Mutating a helical minibinder against Arabidopsis enoyl-CoA delta isomerase 3

The site on enoyl-CoA delta isomerase 3 from Arabidopsis thaliana posed a mixed chemical problem. A helical stretch placed hydrophobic side chains among lysines and histidines, while a neighboring loop presented nonpolar residues and backbone groups just ahead of an aspartate. A 64-residue minibinder had to accommodate both surfaces. The structures and binding effects described here, however plausible, were computed and not measured.

Target sequence: MCTLEKRGDLFLLTLTGEDEHRFHPDTIASVLSLLEQAKSQSTKGSVLITTGHGKFFSNGFDLAWAQSAGHGAIKRMHQMVKSFKPVLAALLDLPMPTIAALNGHAAASGLMFALSHDYVFMRKDRGVLYMSEVDIGLPVPDYFSALVVAKVGSGIARRELLLSGKKLKGEEAVALGIVDSAAHDSAEGVVEATVSLGESLAAKKWNGEVYATIRKSLYPELCRMVDLTANNLATHNL

Starting binder: MDEEIEELLDRLENAEGEEAEKILEELIDLLKERIKNDGNGSSDYFIMLVMTYMMLQKQRAKKA

In silico complex, binder last:
Amino acid sequence: MCTLEKRGDLFLLTLTGEDEHRFHPDTIASVLSLLEQAKSQSTKGSVLITTGHGKFFSNGFDLAWAQSAGHGAIKRMHQMVKSFKPVLAALLDLPMPTIAALNGHAAASGLMFALSHDYVFMRKDRGVLYMSEVDIGLPVPDYFSALVVAKVGSGIARRELLLSGKKLKGEEAVALGIVDSAAHDSAEGVVEATVSLGESLAAKKWNGEVYATIRKSLYPELCRMVDLTANNLATHNL
Amino acid sequence: MDEEIEELLDRLENAEGEEAEKILEELIDLLKERIKNDGNGSSDYFIMLVMTYMMLQKQRAKKA
Repeated sequence: MCTLEKRGDLFLLTLTGEDEHRFHPDTIASVLSLLEQAKSQSTKGSVLITTGHGKFFSNGFDLAWAQSAGHGAIKRMHQMVKSFKPVLAALLDLPMPTIAALNGHAAASGLMFALSHDYVFMRKDRGVLYMSEVDIGLPVPDYFSALVVAKVGSGIARRELLLSGKKLKGEEAVALGIVDSAAHDSAEGVVEATVSLGESLAAKKWNGEVYATIRKSLYPELCRMVDLTANNLATHNL
Repeated sequence: MDEEIEELLDRLENAEGEEAEKILEELIDLLKERIKNDGNGSSDYFIMLVMTYMMLQKQRAKKA
């Protein structure tokens, strides 16, 4: 489950409920609904901050739910891959700066969710980033690869994320250019730092539609892969 | 998603034993055809293909 709270110009989206914050279809639909709510309530100076609770930011798709379907597992996995794509599109299209505060581990689609934010802050003391698909023998969705190419500039960093199975700690993730900061020794500290950044961005009072237009122009291939087009700009605020 | 693939996935969900194996084999053939026609561009079909092979291998191992 997840919640959306408004604190002045800041929207705080929190992944809640079970410990791993798995993207079951119900959770995916809830996140998408809350992102649409933040969009509909946005004003100049709006900012989104996303965080989790406990040990995980998010451990990815609900693989146990898929596996519990026996022969239905392929259908359930496809459903999650398909339904998660609009969540990434919604973040790219959101008419405000977006900041992820990683309280803990971020894996697979949980890491993709984090990387689709404009800024990513991690804890120094806990939490790793990882993609295990290479270890389990499954390819990644094409829009996952497109997101990594868009957001992670070095080939070495892309290899460490997708082609190694390595679990990256915060300082290593900063050194590789994957996240912006890993300077805090607690979940509360990282959230406070993202709130401070959010307040400074909110003070700018930027036109959110212009912000979103510029963001999308940085990532044309990613936008294509998540089915995001220029027509979406014309209809969202009218 | 392709209606033929969706129908096979629905049938597979409720199938057991030899029927499930036959559906998995049919799904492999259909996915290979879709990947060939799409020029290997669709990762969705390739992910399904890999999962289908994994499930078929499991199904065949039960019979051994």

Each step mutated the current lead, initially the starting binder. Below, residues numbered up to 64 belong to the binder, and all higher numbers belong to the target.

Step 1 introduced M51V, and predicted association with the target was strongly disfavored relative to the current lead. In helix 3, M51 had rested against target I74 and M77, whereas the shorter, branched valine kept only I74. Binder E13 also lost its contacts with G72 and K75. New packing by T52 and M54 apparently could not compensate, suggesting that reach mattered at position 51.

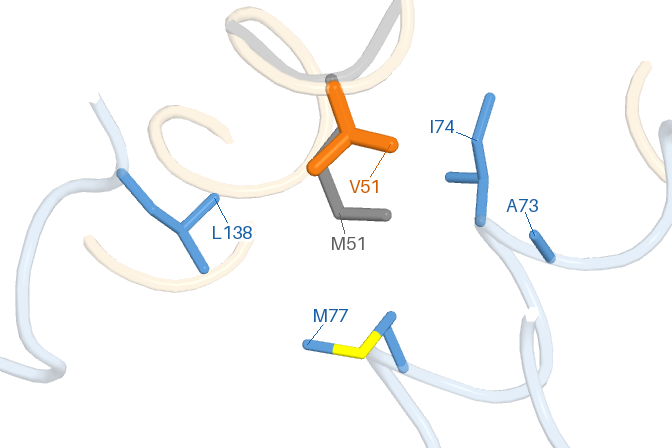
M51V is shown with target A73, I74, M77 and L138, with the old side chain gray, the new one orange and target residues blue. In every panel, a dashed line is a polar contact in that particular model; the discussion ignores those that don't recur across predictions.

In step 2, with D10W present, modelled binding appeared diminished. D10, in helix 1, had formed a salt bridge with target K75, which tryptophan only grazed. The large ring probably offered little in exchange for the lost charge pair.

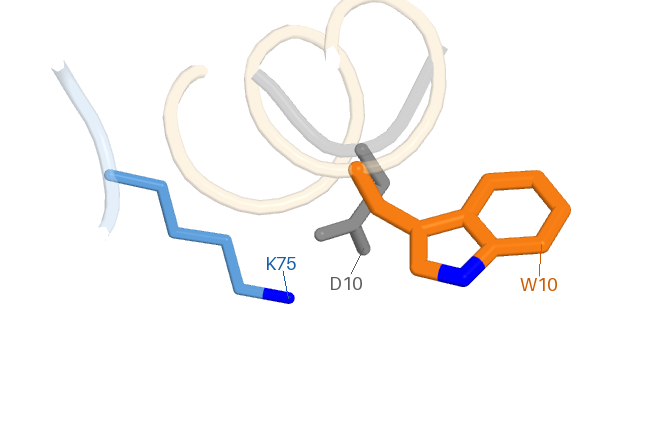
D10W is shown beside target K75.

Step 3 indicated that, should V50I be adopted, the target was expected to be held about equally tightly. V50, in helix 3, had contacted target L138 and P139. Isoleucine retained L138 alone, while binder S43 gained a backbone hydrogen bond to D142. Either aliphatic residue seemed acceptable, and the lead kept valine.

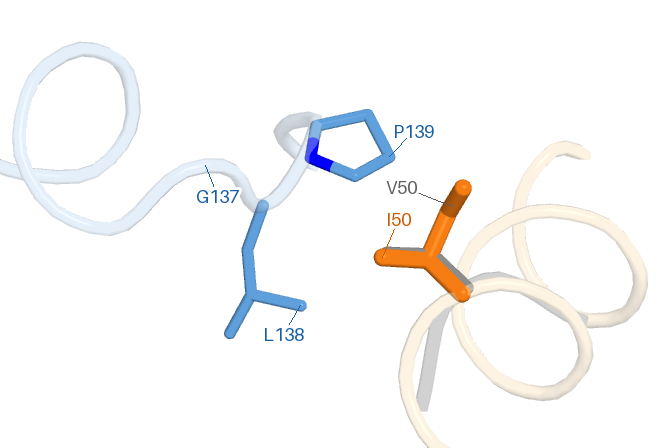
V50I is shown with target G137, L138 and P139.

The E13D/A15T variant of step 4 was predicted to bind less avidly than the current lead. In helix 1, E13 had lain against target G72 and paired with K75, but the shorter aspartate scarcely reached either. Loop residue 15 kept its backbone hydrogen bond to H71, although Q59 lost its own bond to that histidine. Shortening the acid was a plausible cause, but the mutations were not tested separately.

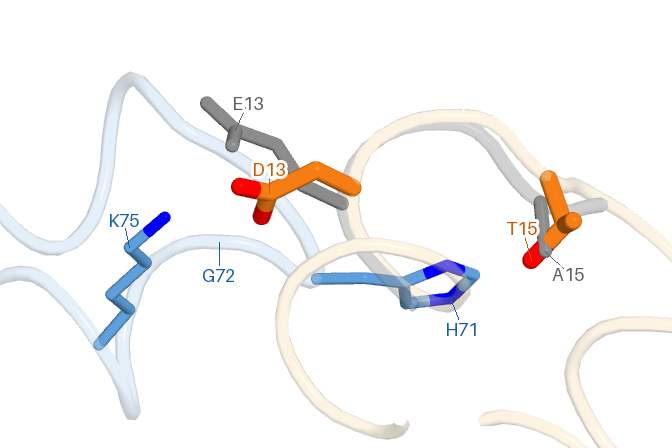
E13D/A15T is shown with target H71, G72 and K75.

For the binder carrying M1Y in step 5, computed association was disfavored. The terminal methionine had leaned on target H78, while tyrosine found no stable partner. Other contacts shifted in both directions, including a new salt bridge from binder E6 to K82, so the contacts explained the decline only partly.

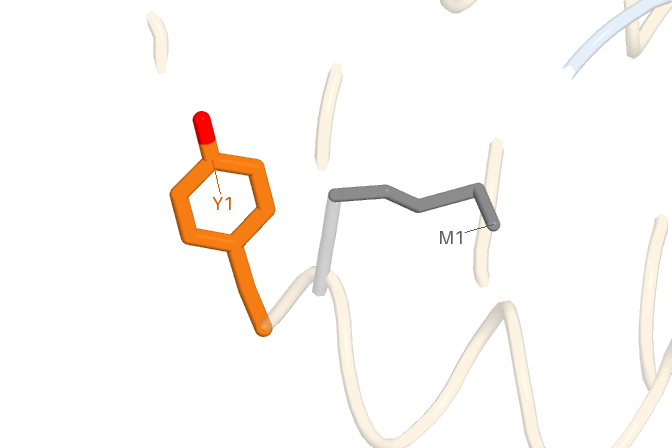
M1Y is shown with the old binder laid onto the new pose and no target residue near enough to draw.

In the presence of S43L/T52S, at step 6, predicted binding fell. Both positions lay in helix 3. S43 had hydrogen-bonded to the side chain and backbone of target D142, whereas leucine, lacking a hydroxyl, merely rested against it. Residue 52 only brushed I74 in either form. The lost hydrogen bonds seemed the likelier cause, though T52S could not be excluded.

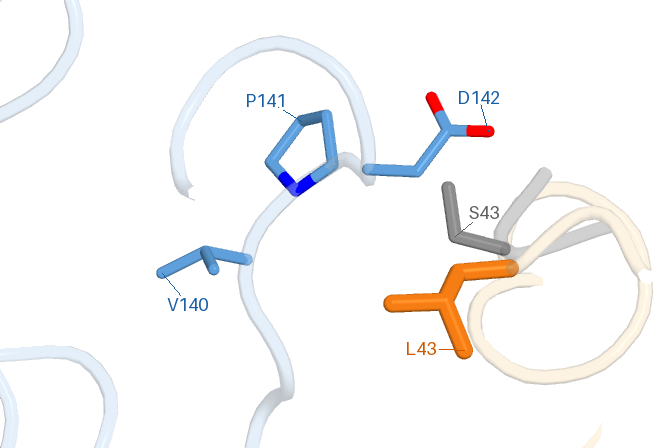
S43L is shown with target V140, P141 and D142.

With A15S/M54R in step 7, the target was expected to be held more tightly. Serine preserved the loop's backbone hydrogen bond to target H71. In helix 3, M54 had hardly engaged I136, G137 or L138, but arginine hydrogen-bonded to the I136 backbone. A long hydrogen-bond donor suits an exposed carbonyl, although this step could not divide the credit. Both mutations entered the lead.

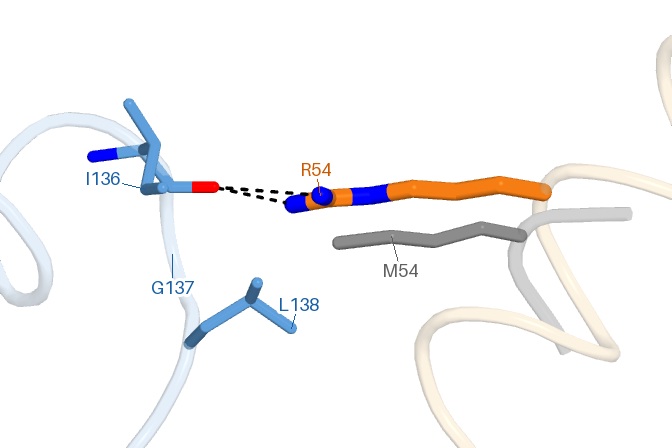
M54R is shown with target I136, G137 and L138.

The F46T variant in step 8 was predicted to bind about as well as the current lead. This helix 3 position touched target P139 with either side chain, suggesting that the aromatic ring was dispensable. Packing of binder L9 against K75 and of M48 against H78 lapsed without evident net cost. F46 was retained.

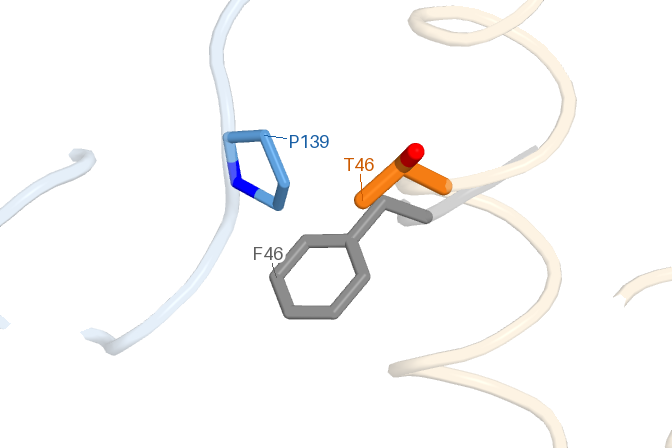
F46T is shown beside target P139.

Step 9 introduced V50H, and modelled association was disfavored relative to the current lead. Histidine kept valine's contact with target L138 and added packing and a hydrogen bond at the G137 backbone. These gains did not explain the result. Since isoleucine had been tolerated, one possibility was the cost of partly burying a polar ring.

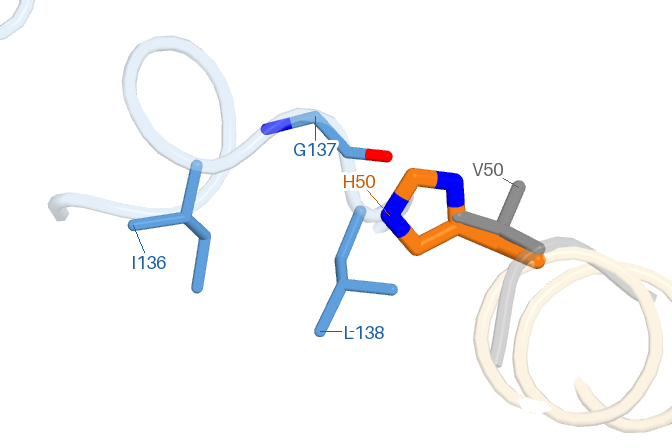
V50H is shown with target I136, G137 and L138.

With M48I present in step 10, computed binding appeared enhanced. In helix 3, methionine had contacted target I74 and H78, while isoleucine touched only H78. However, helix 1 now engaged that histidine too, with E6 hydrogen-bonding to it and both E6 and L9 packing against it. The more compact side chain may have let the two helices settle around H78. M48I was carried forward.

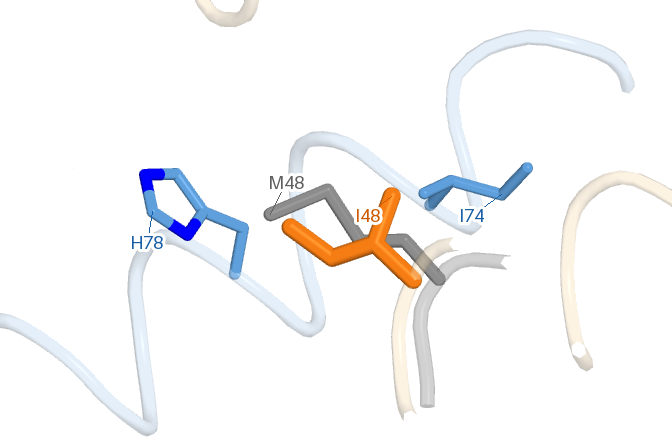
M48I is shown with target I74 and H78.

Step 11 predicted that, were S42N/M51Q adopted, the target would be held more weakly. Residue 42, early in helix 3, remained at the fringe of target D142. Glutamine at 51 kept I74 but lost M77, as valine had, and binder E6 no longer packed against H78. The repeated loss of M77 suggested a need for a long nonpolar side chain, though S42N might have contributed.

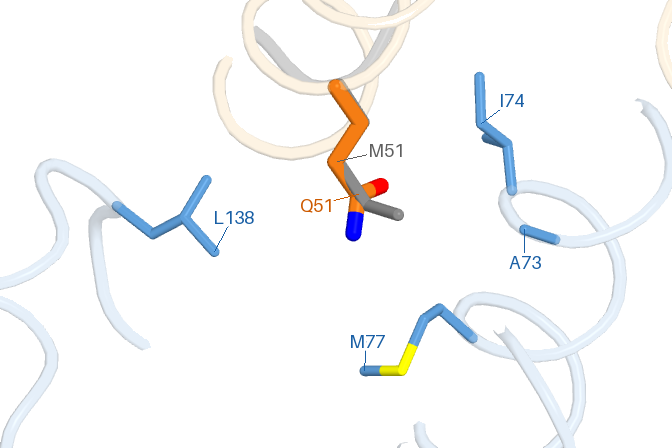
M51Q is shown with target A73, I74, M77 and L138.

The Q59D variant of step 12 was expected to bind more avidly than the current lead. Late in helix 3, Q59 had hydrogen-bonded to target H71. Aspartate kept that bond and also packed against the histidine. A carboxylate on a shorter side chain plausibly made a closer, stronger partner for the imidazole. Q59D joined the lead.

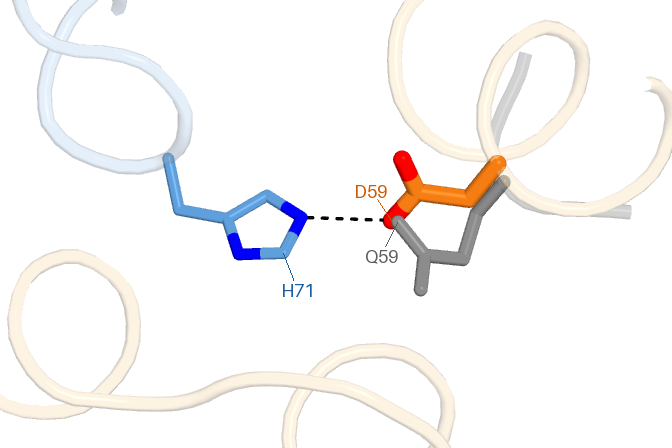
Q59D is shown beside target H71.

For the binder carrying D44E in step 13, predicted association was on par with the current lead. D44, in helix 3, had touched target D142 and hydrogen-bonded to its backbone, bringing two negative charges close. Glutamate lay against V81 instead, and the E6 packing with H78 and I47 packing with V140 disappeared. Relief of repulsion may have balanced these losses. The lead kept D44.

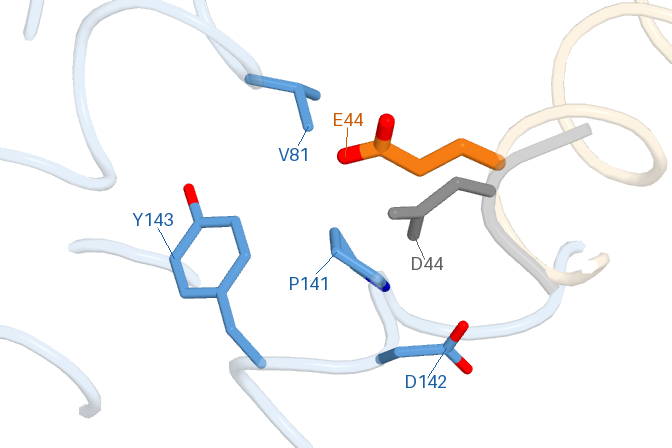
D44E is shown with target V81, P141, D142 and Y143.

In the presence of S43K, at step 14, modelled binding appeared diminished. Lysine rested against target D142 but exchanged serine's hydrogen bond to it for one to S145. Binder E6 and L9 also disengaged from H78. Both leucine and lysine had now given up the bond to D142, suggesting that a small, well-placed hydroxyl served better than bulk or opposite charge.

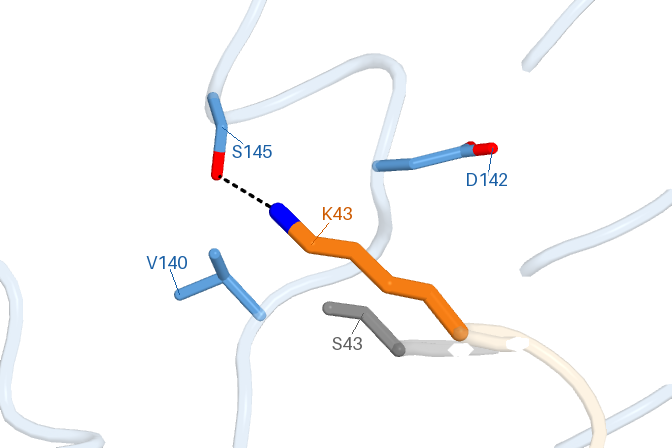
S43K is shown with target V140, D142 and S145.

With F46T/R54Q in step 15, the target was expected to be held more weakly. Threonine again preserved contact with target P139. R54 had hydrogen-bonded to the backbones of I136 and G137, which glutamine scarcely reached, and binder S43 also lost its bond to D142. Because F46T alone had been neutral in an earlier lead, the loss of arginine was the more likely cause.

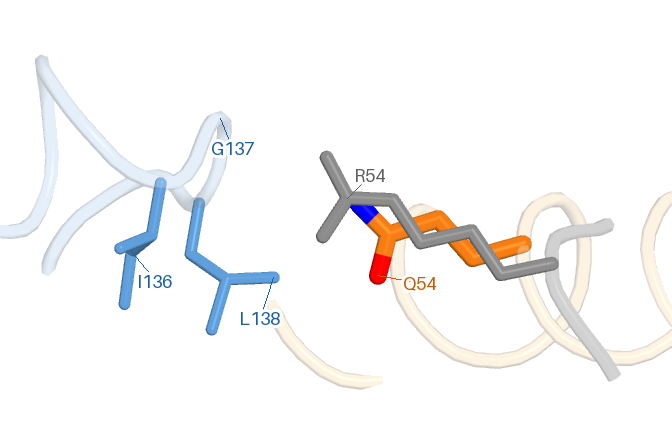
R54Q is shown with target I136, G137 and L138.

The best design overall was the lead from step 12, carrying A15S/M48I/M54R/Q59D. It was predicted to bind far better than the starting binder, and its interface was modelled with confidence.

Final binder: MDEEIEELLDRLENSEGEEAEKILEELIDLLKERIKNDGNGSSDYFIILVMTYRMLQKDRAKKA

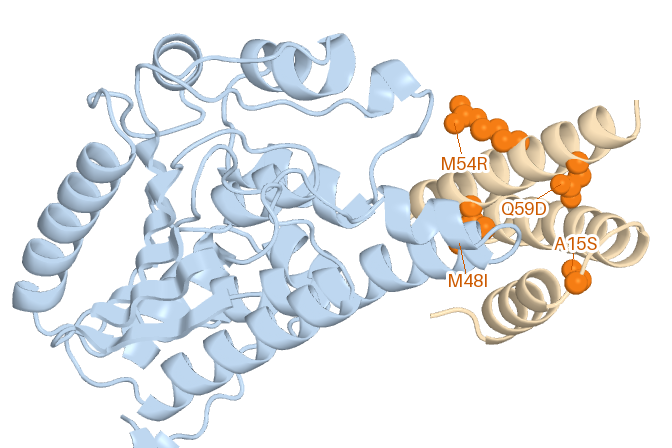
The final complex is shown with the target pale blue, the binder pale orange and the side chains that differ from the start as orange spheres.

Taken together, the predictions favored a nonpolar center bordered by well-placed polar groups. Against the target helix, they favored a long hydrophobic M51 reaching I74 and M77, supported by L9 and M55, and a compact I48 beside H78. Acidic D10 and E13 paired with target K75, E6 engaged H78 and K82, and aspartate at 59 was preferred to glutamine opposite H71. Position 15 bound H71 through its backbone with every side chain tried.

Along the target loop, the predictions favored an aliphatic residue at 50 against L138, with I47 covering P139 through P141. They also pointed to a long donor such as arginine at 54 for the I136 and G137 backbone, and to serine at 43 for D142. Position 44 tolerated glutamate, and position 46 tolerated threonine. The changes to avoid, on these predictions, were a shorter or polar residue at 51, histidine at 50, bulky residues at 43, tryptophan at 10, tyrosine at 1 and, less certainly, a shorter acid at 13.